The target is the ribosome-associated translation inhibitor RaiA.

Target sequence: MNIQITARHVKASQALKDTLSDELEKLEKYSDKITSCHAILDAEHVDKTVEIVLAVRKKSISAKARAESLGKAADLAVDKIRTQLKRSTERRKNHKPRRSNGGEREQPVEEN

Starting minibinder sequence: MTLEELLQLYRALVENFAEFNRRIARLGSSARAERIRRRHTRAFWHQLDRIEEMLEELEERAA

A model of the two together, with the target as the first chain:
């Protein structure tokens, strides 16, 4: 999976960028059809934003979060994109996810 | 807080996170292990936010 991280109007620490990249790589456990990921970090305003866009097959899914800091915004955006990716995978299985909670592989009820 | 103290805090945070990730990797990829890993990453990002704020304060005082 190809990952790009772009920072606008903000200095993002290398540790944040590295660990965010590692977190995005782990999304492949929910889908092997992710081709690319782009994270956009922005602090133009008082609040910071993080947007994550995944290319999955021929489509994309995205999530955006705002918070008082980049770390918090990143945390929220990753949670959102993970949830969207899990739901997309569950629909493809054509099962009632609740019977086995979508199988042992995704564990959507463990998101908390 | 001095710059030296802040750099020590940053280094310790990164080392502790790396150590915890090595320990979590030994637990495999169960739902419980994944929950622990995500909680640690979230905490790590919050601590990085704090350190970054302190670095900004030091830069403002130097400027």
């Amino acid at each position: 999976m190809n990952i790009q991280i772009t920072a606008r109007h903000v200095k993002a620490s290398q540790a944040l960028k590295d660990t965010l990249s590692d977190e995005l790589e782990k999304l492949e456990k929910y889908s092997d059809k992710i081709t690319s990921c782009h994270a956009i970090l922005d602090a133009e305003h008082v609040d910071k934003t993080v947007e994550i866009v995944l290319a999955v097959r021929k489509k994309s899914i995205s999530a955006k979060a705002r918070a008082e800091s980049l770390g918090k915004a990143a945390d929220l955006a990753v949670d959102k994109i993970r949830t969207q990716l899990k739901r997309s995978t569950e629909r493809r299985k054509n099962h009632k996810p609740r019977r086995s909670n979508g199988g042992e592989r995704e564990q959507p009820v463990e998101e908390n | 807080m001095t710059l030296e103290e802040l750099l020590q805090l940053y280094r310790a945070l990164v080392e502790n996170f790396a150590e915890f990730n090595r320990r979590i990797a030994r637990l495999g990829s169960s739902a419980r292990a994944e929950r622990i890993r995500r909680r640690h990453t979230r905490a790590f990002w919050h601590q990085l936010d704090r350190i970054e704020e302190m670095l900004e304060e030091l830069e403002e005082r130097a400027a």

All structures and binding outcomes here are computed predictions, not measurements.

Problem. How does Trp45→Thr, in the binder's second helix, compare with the starting design?

Solution. It is predicted to impair binding. Trp45 lies against the target's Leu16, Thr19, Leu20, Glu23, Gly71, Ala74, Asp75 and Val78, and hydrogen-bonds to Thr19. With threonine the binder cannot be placed reliably, probably because so small a side chain leaves this largely nonpolar patch unfilled.

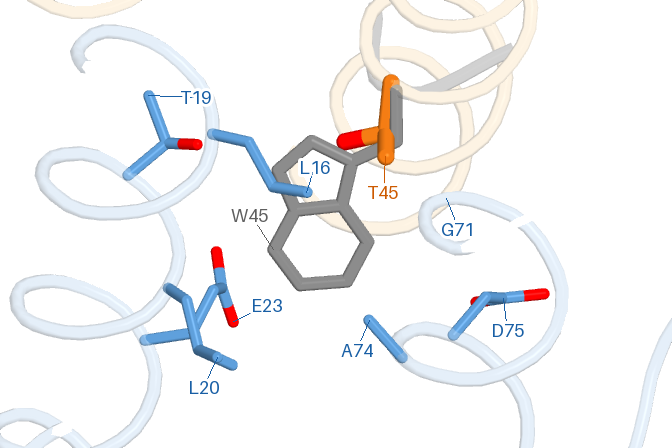
Trp45→Thr overlaid on the earlier pose, with the old side chain gray, the new one orange, and target residues including Leu16, Leu20 and Ala74 blue. In every panel, a dashed line is a polar contact in that particular model; only those that persist from model to model count as bonds in the text.

Problem. What does Glu34→Asp do in the second helix?

Solution. Predicted affinity is lower. Glu34 forms a salt bridge with the target's Lys29, while the variant has no dependable pose. Aspartate keeps the charge but may be too short to reach.

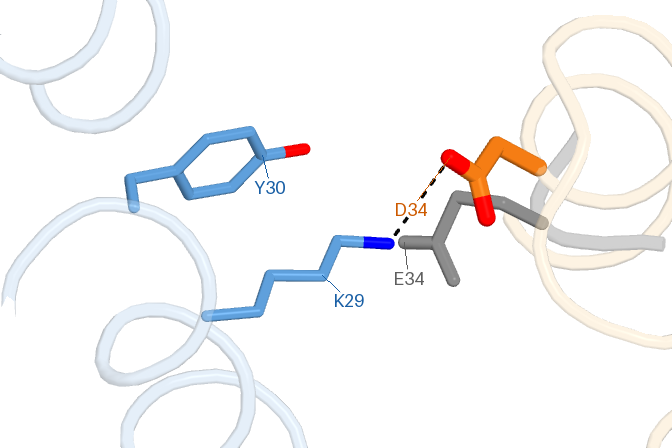
Glu34→Asp beside the target's Lys29 and Tyr30.

Problem. How does Ala18→Arg, in the first helix, fare?

Solution. It ranks far better and becomes the running best. Neither side chain holds a steady contact with the target, though the binder's Tyr10 gains a hydrogen bond to the backbone of the target's Ala15. These contacts do not explain so large a gain.

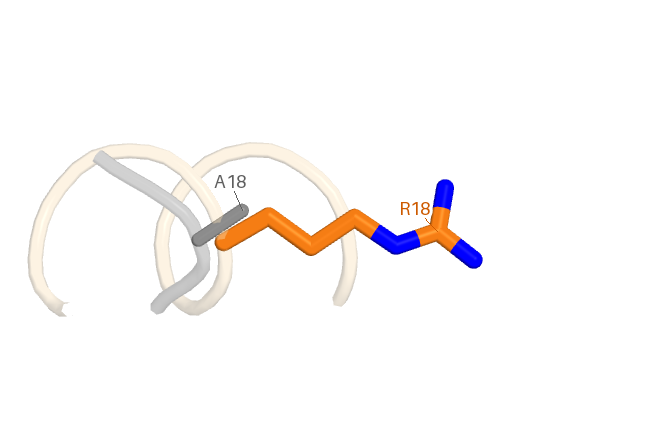
Ala18→Arg, with no target residue near enough to draw.

Problem. What follows from Trp45→Ile + Glu52→Trp, both in the second helix?

Solution. Predicted affinity is much lower, and the binder's placement becomes uncertain. Isoleucine is hydrophobic but lacks the broad ring of Trp45. The other swap removes a carboxylate that hydrogen-bonds to the side chain and backbone of the target's Ser13. Either loss could be responsible.

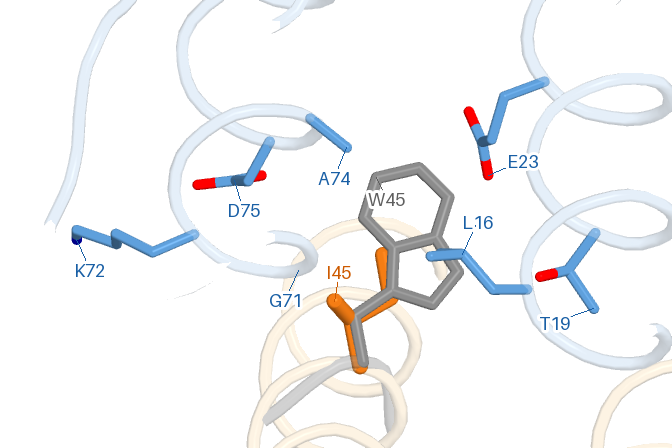
Trp45→Ile overlaid on the earlier pose, near the target's Leu16, Thr19 and Ala74.

Problem. How does the first helix respond to Gln8→Glu + Phe17→His?

Solution. The variant ranks far worse. Position 8 has no lasting target contact either way. Phe17 rests on the target's Thr19, which histidine only grazes. The Tyr10 hydrogen bond also goes, and Trp45 loses its hydrogen bond to Thr19 and its contact with the target's Val78. The smaller, more polar ring is the likelier cause, though neither swap is tested alone.

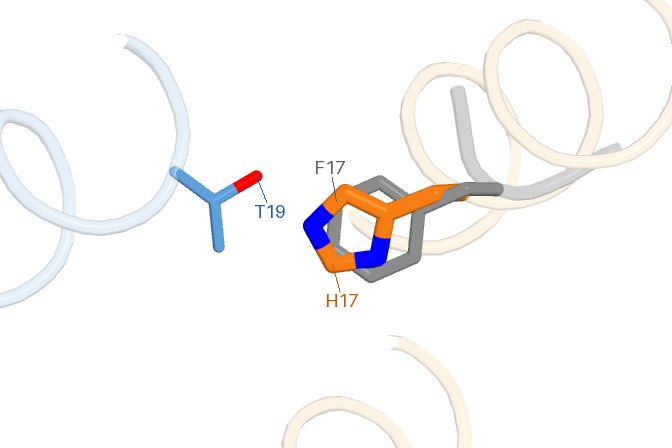
Phe17→His beside the target's Thr19.

Problem. What is the effect of Arg37→Tyr in the second helix?

Solution. It is predicted to diminish binding sharply. Arg37 pairs with the target's Glu23 while lying against the target's similarly charged Lys26. Tyrosine gives no reliable pose, perhaps because it removes the salt bridge while putting a rigid ring among charged side chains.

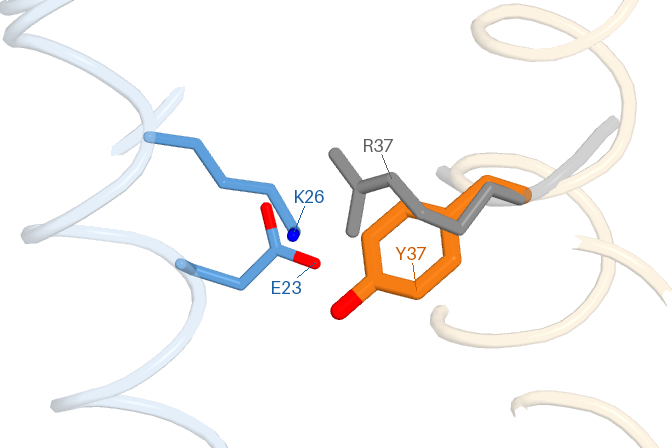
Arg37→Tyr overlaid on the earlier pose, near the target's Glu23 and Lys26.

Problem. Where does Arg42→Pro, also in the second helix, rank?

Solution. It ranks far worse. Arg42 makes salt bridges with the target's Asp75 and Asp79, and the variant cannot be docked with confidence. Proline removes the charge and lacks the backbone amide hydrogen a helix needs, so it may also distort the helix just ahead of Trp45.

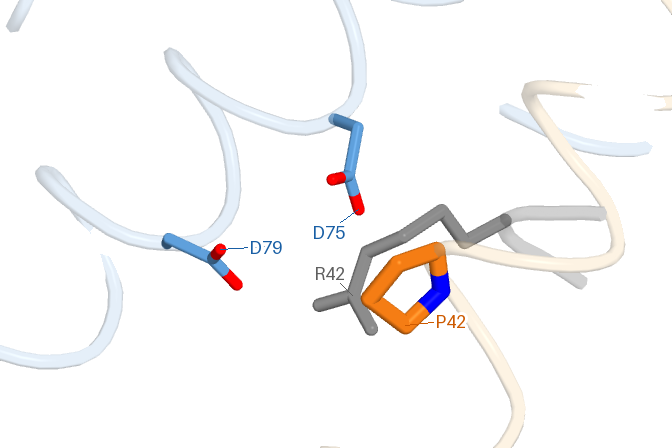
Arg42→Pro with the target's Asp75 and Asp79.

Problem. What happens with Glu52→Asp, farther along that helix?

Solution. Predicted affinity is about the same, and the running best keeps glutamate. The shorter aspartate gives up the hydrogen bonds to the target's Ser13 and finds no steady replacement, suggesting that those bonds add little in this design.

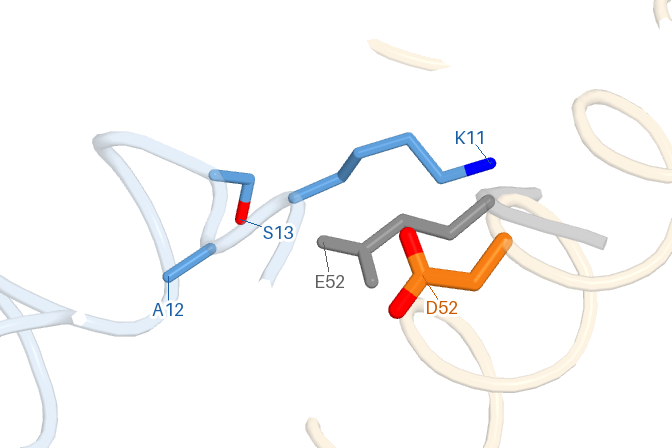
Glu52→Asp near the target's Lys11, Ala12 and Ser13.

Problem. How does Asp49→Thr, in the second helix, compare?

Solution. This swap is predicted to impair binding severely. Asp49 hydrogen-bonds to the target's Ser69 and to the backbone of Gly71 and Lys72, at the start of a target helix, where exposed amide groups suit a negative charge. Threonine merely leans on the target's Leu70, which apparently cannot replace that network.

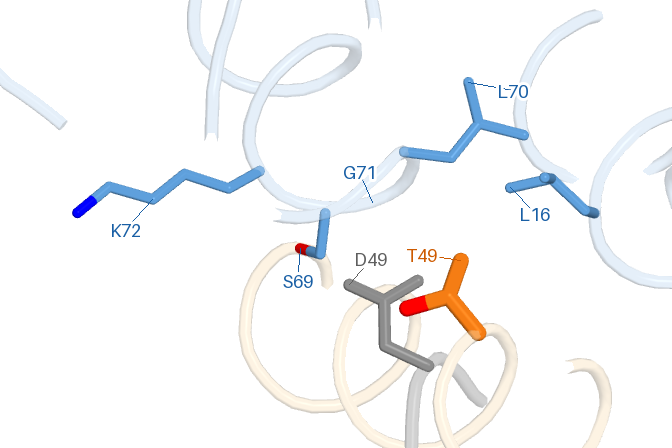
Asp49→Thr with the target's Ser69, Leu70, Gly71 and Lys72.

Problem. What comes of Val14→Met + Trp45→Leu, one swap in each helix?

Solution. The pair ranks far worse, with no trustworthy pose. Val14 only brushes the target's Ala15, whereas Trp45 spans a wide patch. Methionine may contribute, but the result fits the idea that leucine, like threonine and isoleucine, is too small for position 45.

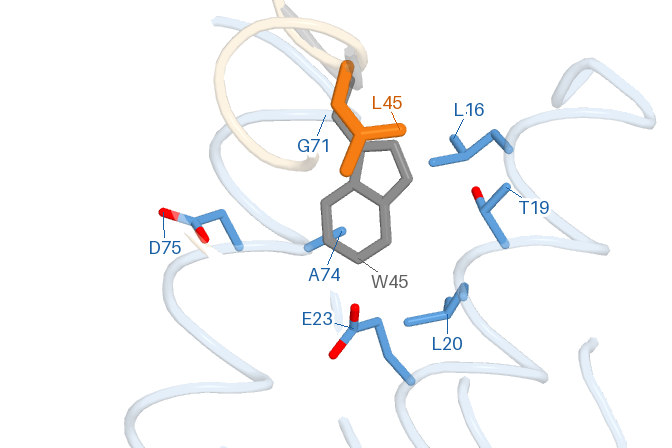
Trp45→Leu overlaid on the earlier pose, near the target's Leu16, Leu20 and Ala74.

Problem. What does Arg38→Trp do in the second helix?

Solution. Predicted affinity is far lower. Arg38 lies against the target's Arg82 despite their shared charge. Tryptophan removes that repulsion, yet the pose becomes uncertain. A bulky ring may suit this charged surface less well than a flexible chain.

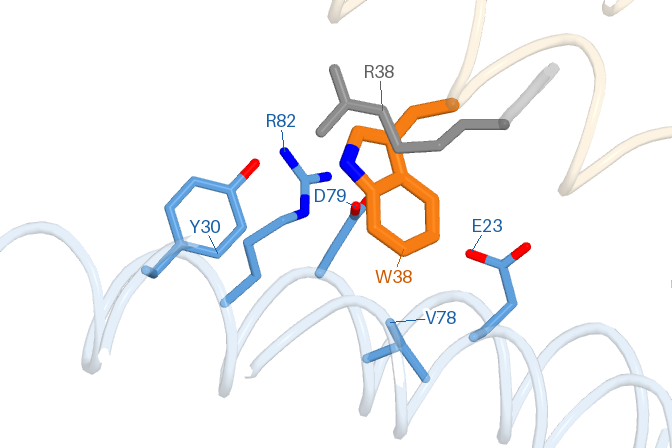
Arg38→Trp near the target's Val78, Asp79 and Arg82.

Problem. Where does Tyr10→Gln, in the first helix, rank?

Solution. It ranks better and joins Arg18 in the running best. Glutamine still touches the target's Ala15, without tyrosine's hydrogen bond. The binder's Phe17 now reaches the target's Glu23, and its Asn21 touches and hydrogen-bonds to the target's Lys26. Meanwhile the binder's Glu34, Arg37 and Thr41 lose, respectively, a salt bridge to Lys29, packing against Lys26 and a hydrogen bond to Glu23. The smaller residue may let the first helix settle closer, outweighing those losses.

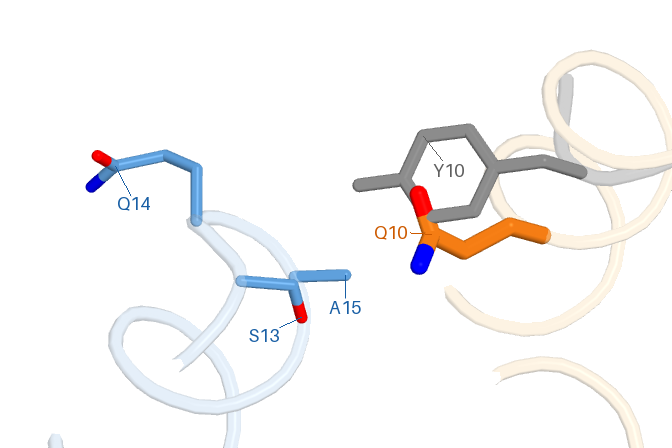
Tyr10→Gln beside the target's Ser13, Gln14 and Ala15.

Problem. How does the second helix respond to Arg37→Val + Glu52→Asp?

Solution. The pair is predicted to boost binding, and both swaps are carried forward. By now Arg37 sits near the target's positively charged Arg82, while valine makes no steady contact. Position 52 hydrogen-bonds to the target's Ser13 with either acid. The binder's Trp45 and Leu48 gain packing against the target's Leu16 and Ala15, respectively, and Arg38 loses a salt bridge to the target's Asp79. Easing repulsion without tyrosine's bulk is a plausible reason, but valine is not tested alone.

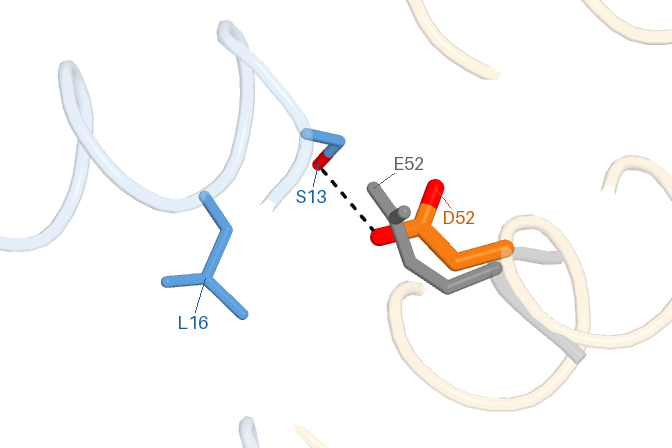
Glu52→Asp with the target's Ser13 and Leu16.

Problem. What is the effect of Asp52→Leu in the same helix?

Solution. Predicted affinity is much lower, and no reliable pose emerges. Leucine cannot keep aspartate's hydrogen bond to the target's Ser13. Losing that bond cost little earlier, so the trouble may be placing a branched, nonpolar group against a polar loop.

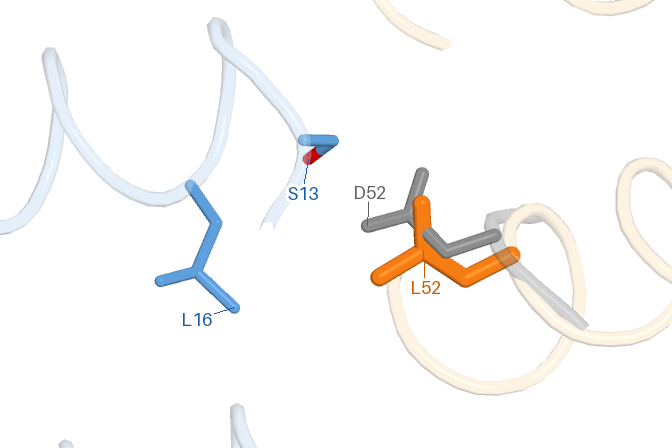
Asp52→Leu overlaid on the earlier pose, near the target's Ser13 and Leu16.

Problem. How does Gln10→Trp, in the first helix, fare?

Solution. It ranks far worse. Glutamine sits against the target's Ala15, while tryptophan leaves the placement in doubt. With glutamine also ahead of tyrosine, space here appears limited.

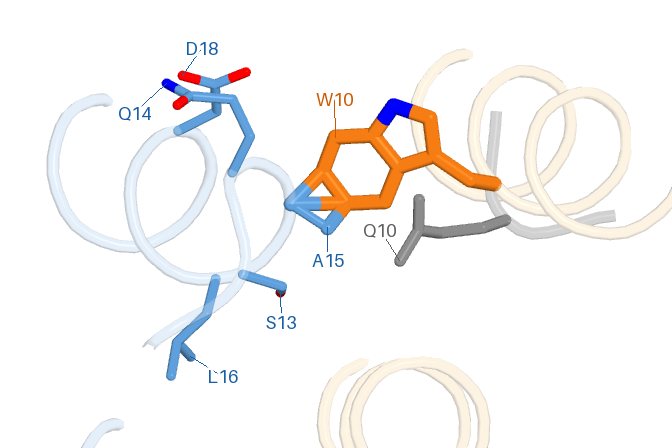
Gln10→Trp near the target's Gln14, Ala15 and Asp18.

Problem. What follows from Phe17→Arg + Asp52→Glu, one swap in each helix?

Solution. Together they are predicted to diminish binding greatly. Phe17 covers the target's Thr19 and Glu23, whereas arginine makes a salt bridge with Glu23 and brings its charge near the target's Lys26. Position 52 keeps its hydrogen bond to the target's Ser13, so suspicion falls on position 17.

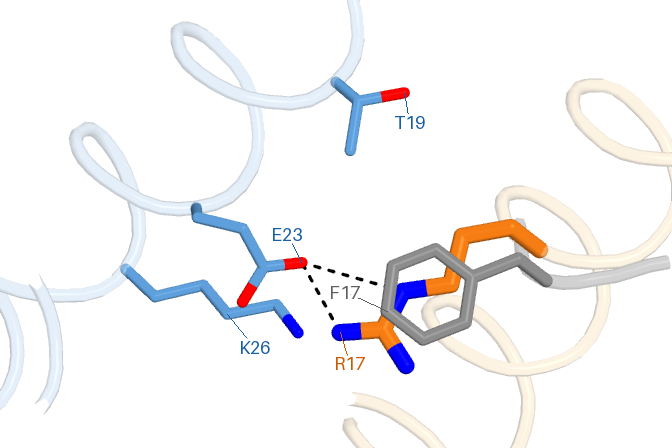
Phe17→Arg with the target's Thr19, Glu23 and Lys26.

Problem. What does Phe17→Arg do alone?

Solution. It too ranks far worse, so this swap suffices for a large drop. Arginine again pairs with the target's Glu23 close to Lys26, and the binder's Val14 gains contact with the target's Ala15. Lost aromatic packing and added repulsion seem to outweigh the salt bridge.

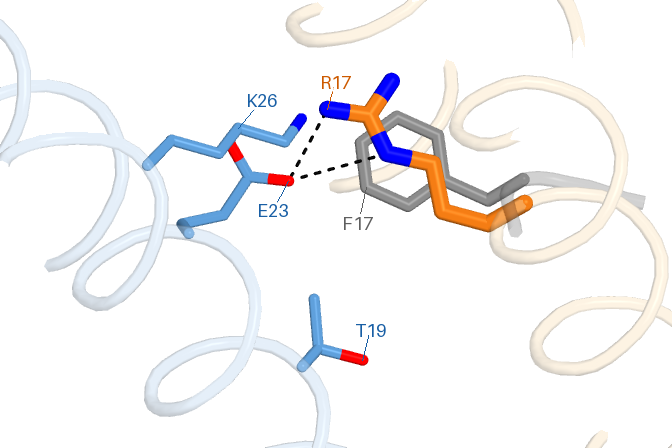
Phe17→Arg as a single swap, beside the target's Thr19, Glu23 and Lys26.

Problem. How does Arg18→Tyr + Asp52→Glu, involving both helices, compare?

Solution. Predicted affinity is far lower, with no dependable pose. In the running best, Arg18 now forms a salt bridge with the target's Asp22, which tyrosine cannot make. Either acid at position 52 can reach the target's Ser13, so losing arginine is the more likely cause, though it is not isolated.

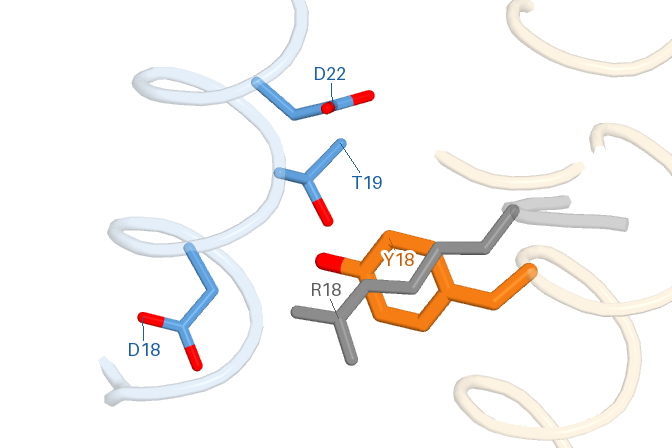
Arg18→Tyr near the target's Asp18, Thr19 and Asp22.

Problem. What comes of Thr41→Glu + Arg42→Tyr in the second helix?

Solution. The variant is predicted to impair binding heavily, and its placement is uncertain. Thr41 only skims the target's Glu23 and Asp75, and Arg42 now only grazes Asp75. Adding a negative charge and removing a positive one beside these acids may cause repulsion, but the two swaps cannot be separated.

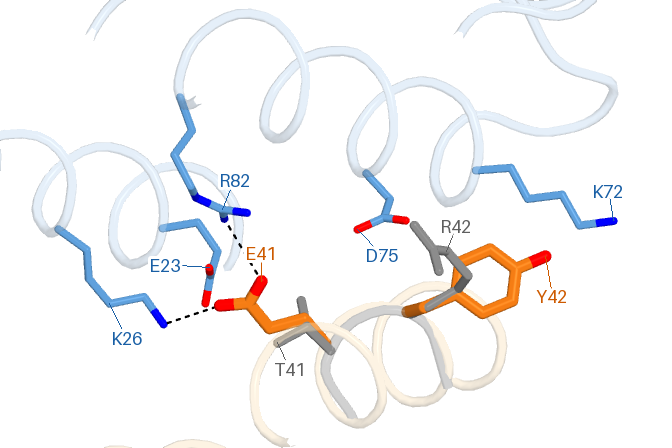
Thr41→Glu + Arg42→Tyr near the target's Glu23, Lys72 and Asp75.

The best design overall carries Tyr10→Gln + Ala18→Arg + Arg37→Val + Glu52→Asp. It ranks far better than the start, and its interface is predicted with confidence.

Final sequence: MTLEELLQLQRALVENFREFNRRIARLGSSARAERIVRRHTRAFWHQLDRIDEMLEELEERAA

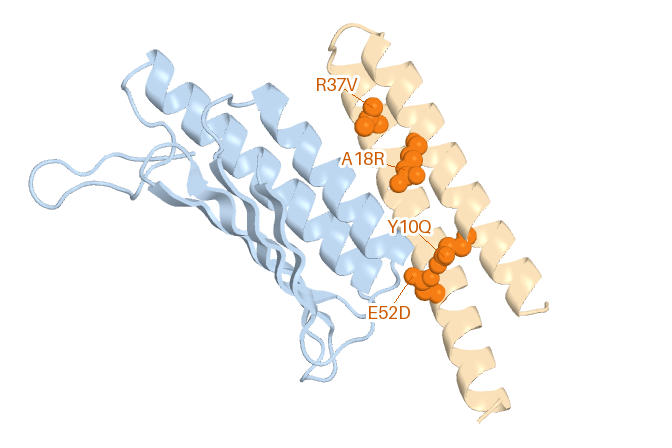
The whole final complex, with the target pale blue, the binder pale orange and the side chains that differ from the start as orange spheres.

The predictions favor a binder built around Trp45, whose broad ring covers the target's Leu16, Thr19, Leu20, Gly71, Ala74 and Asp75, and Asp49, whose carboxylate meets the target's Ser69 and the backbone of Gly71 and Lys72. The binder's Phe44 and Leu48 add nonpolar packing and its Asn21 hydrogen-bonds to the target's Lys26, although no variant tests them.

On the first helix, the favored residues are a modest-sized Gln10 against the target's Ala15, a nonpolar aromatic Phe17 over the target's Thr19 and Glu23, and a positive Arg18 facing the target's Asp22. On the second, they include either acid at position 52, near the target's Ser13, and tentatively a small, neutral residue at 37.

In the binder, the predictions argue against shrinking Trp45, replacing Asp49, polar residues at 17, bulky rings at 10, 37 or 38, large nonpolar residues at 52 and proline at 42. Less certainly, they also disfavor shortening Glu34 or making positions 41 and 42 more negative.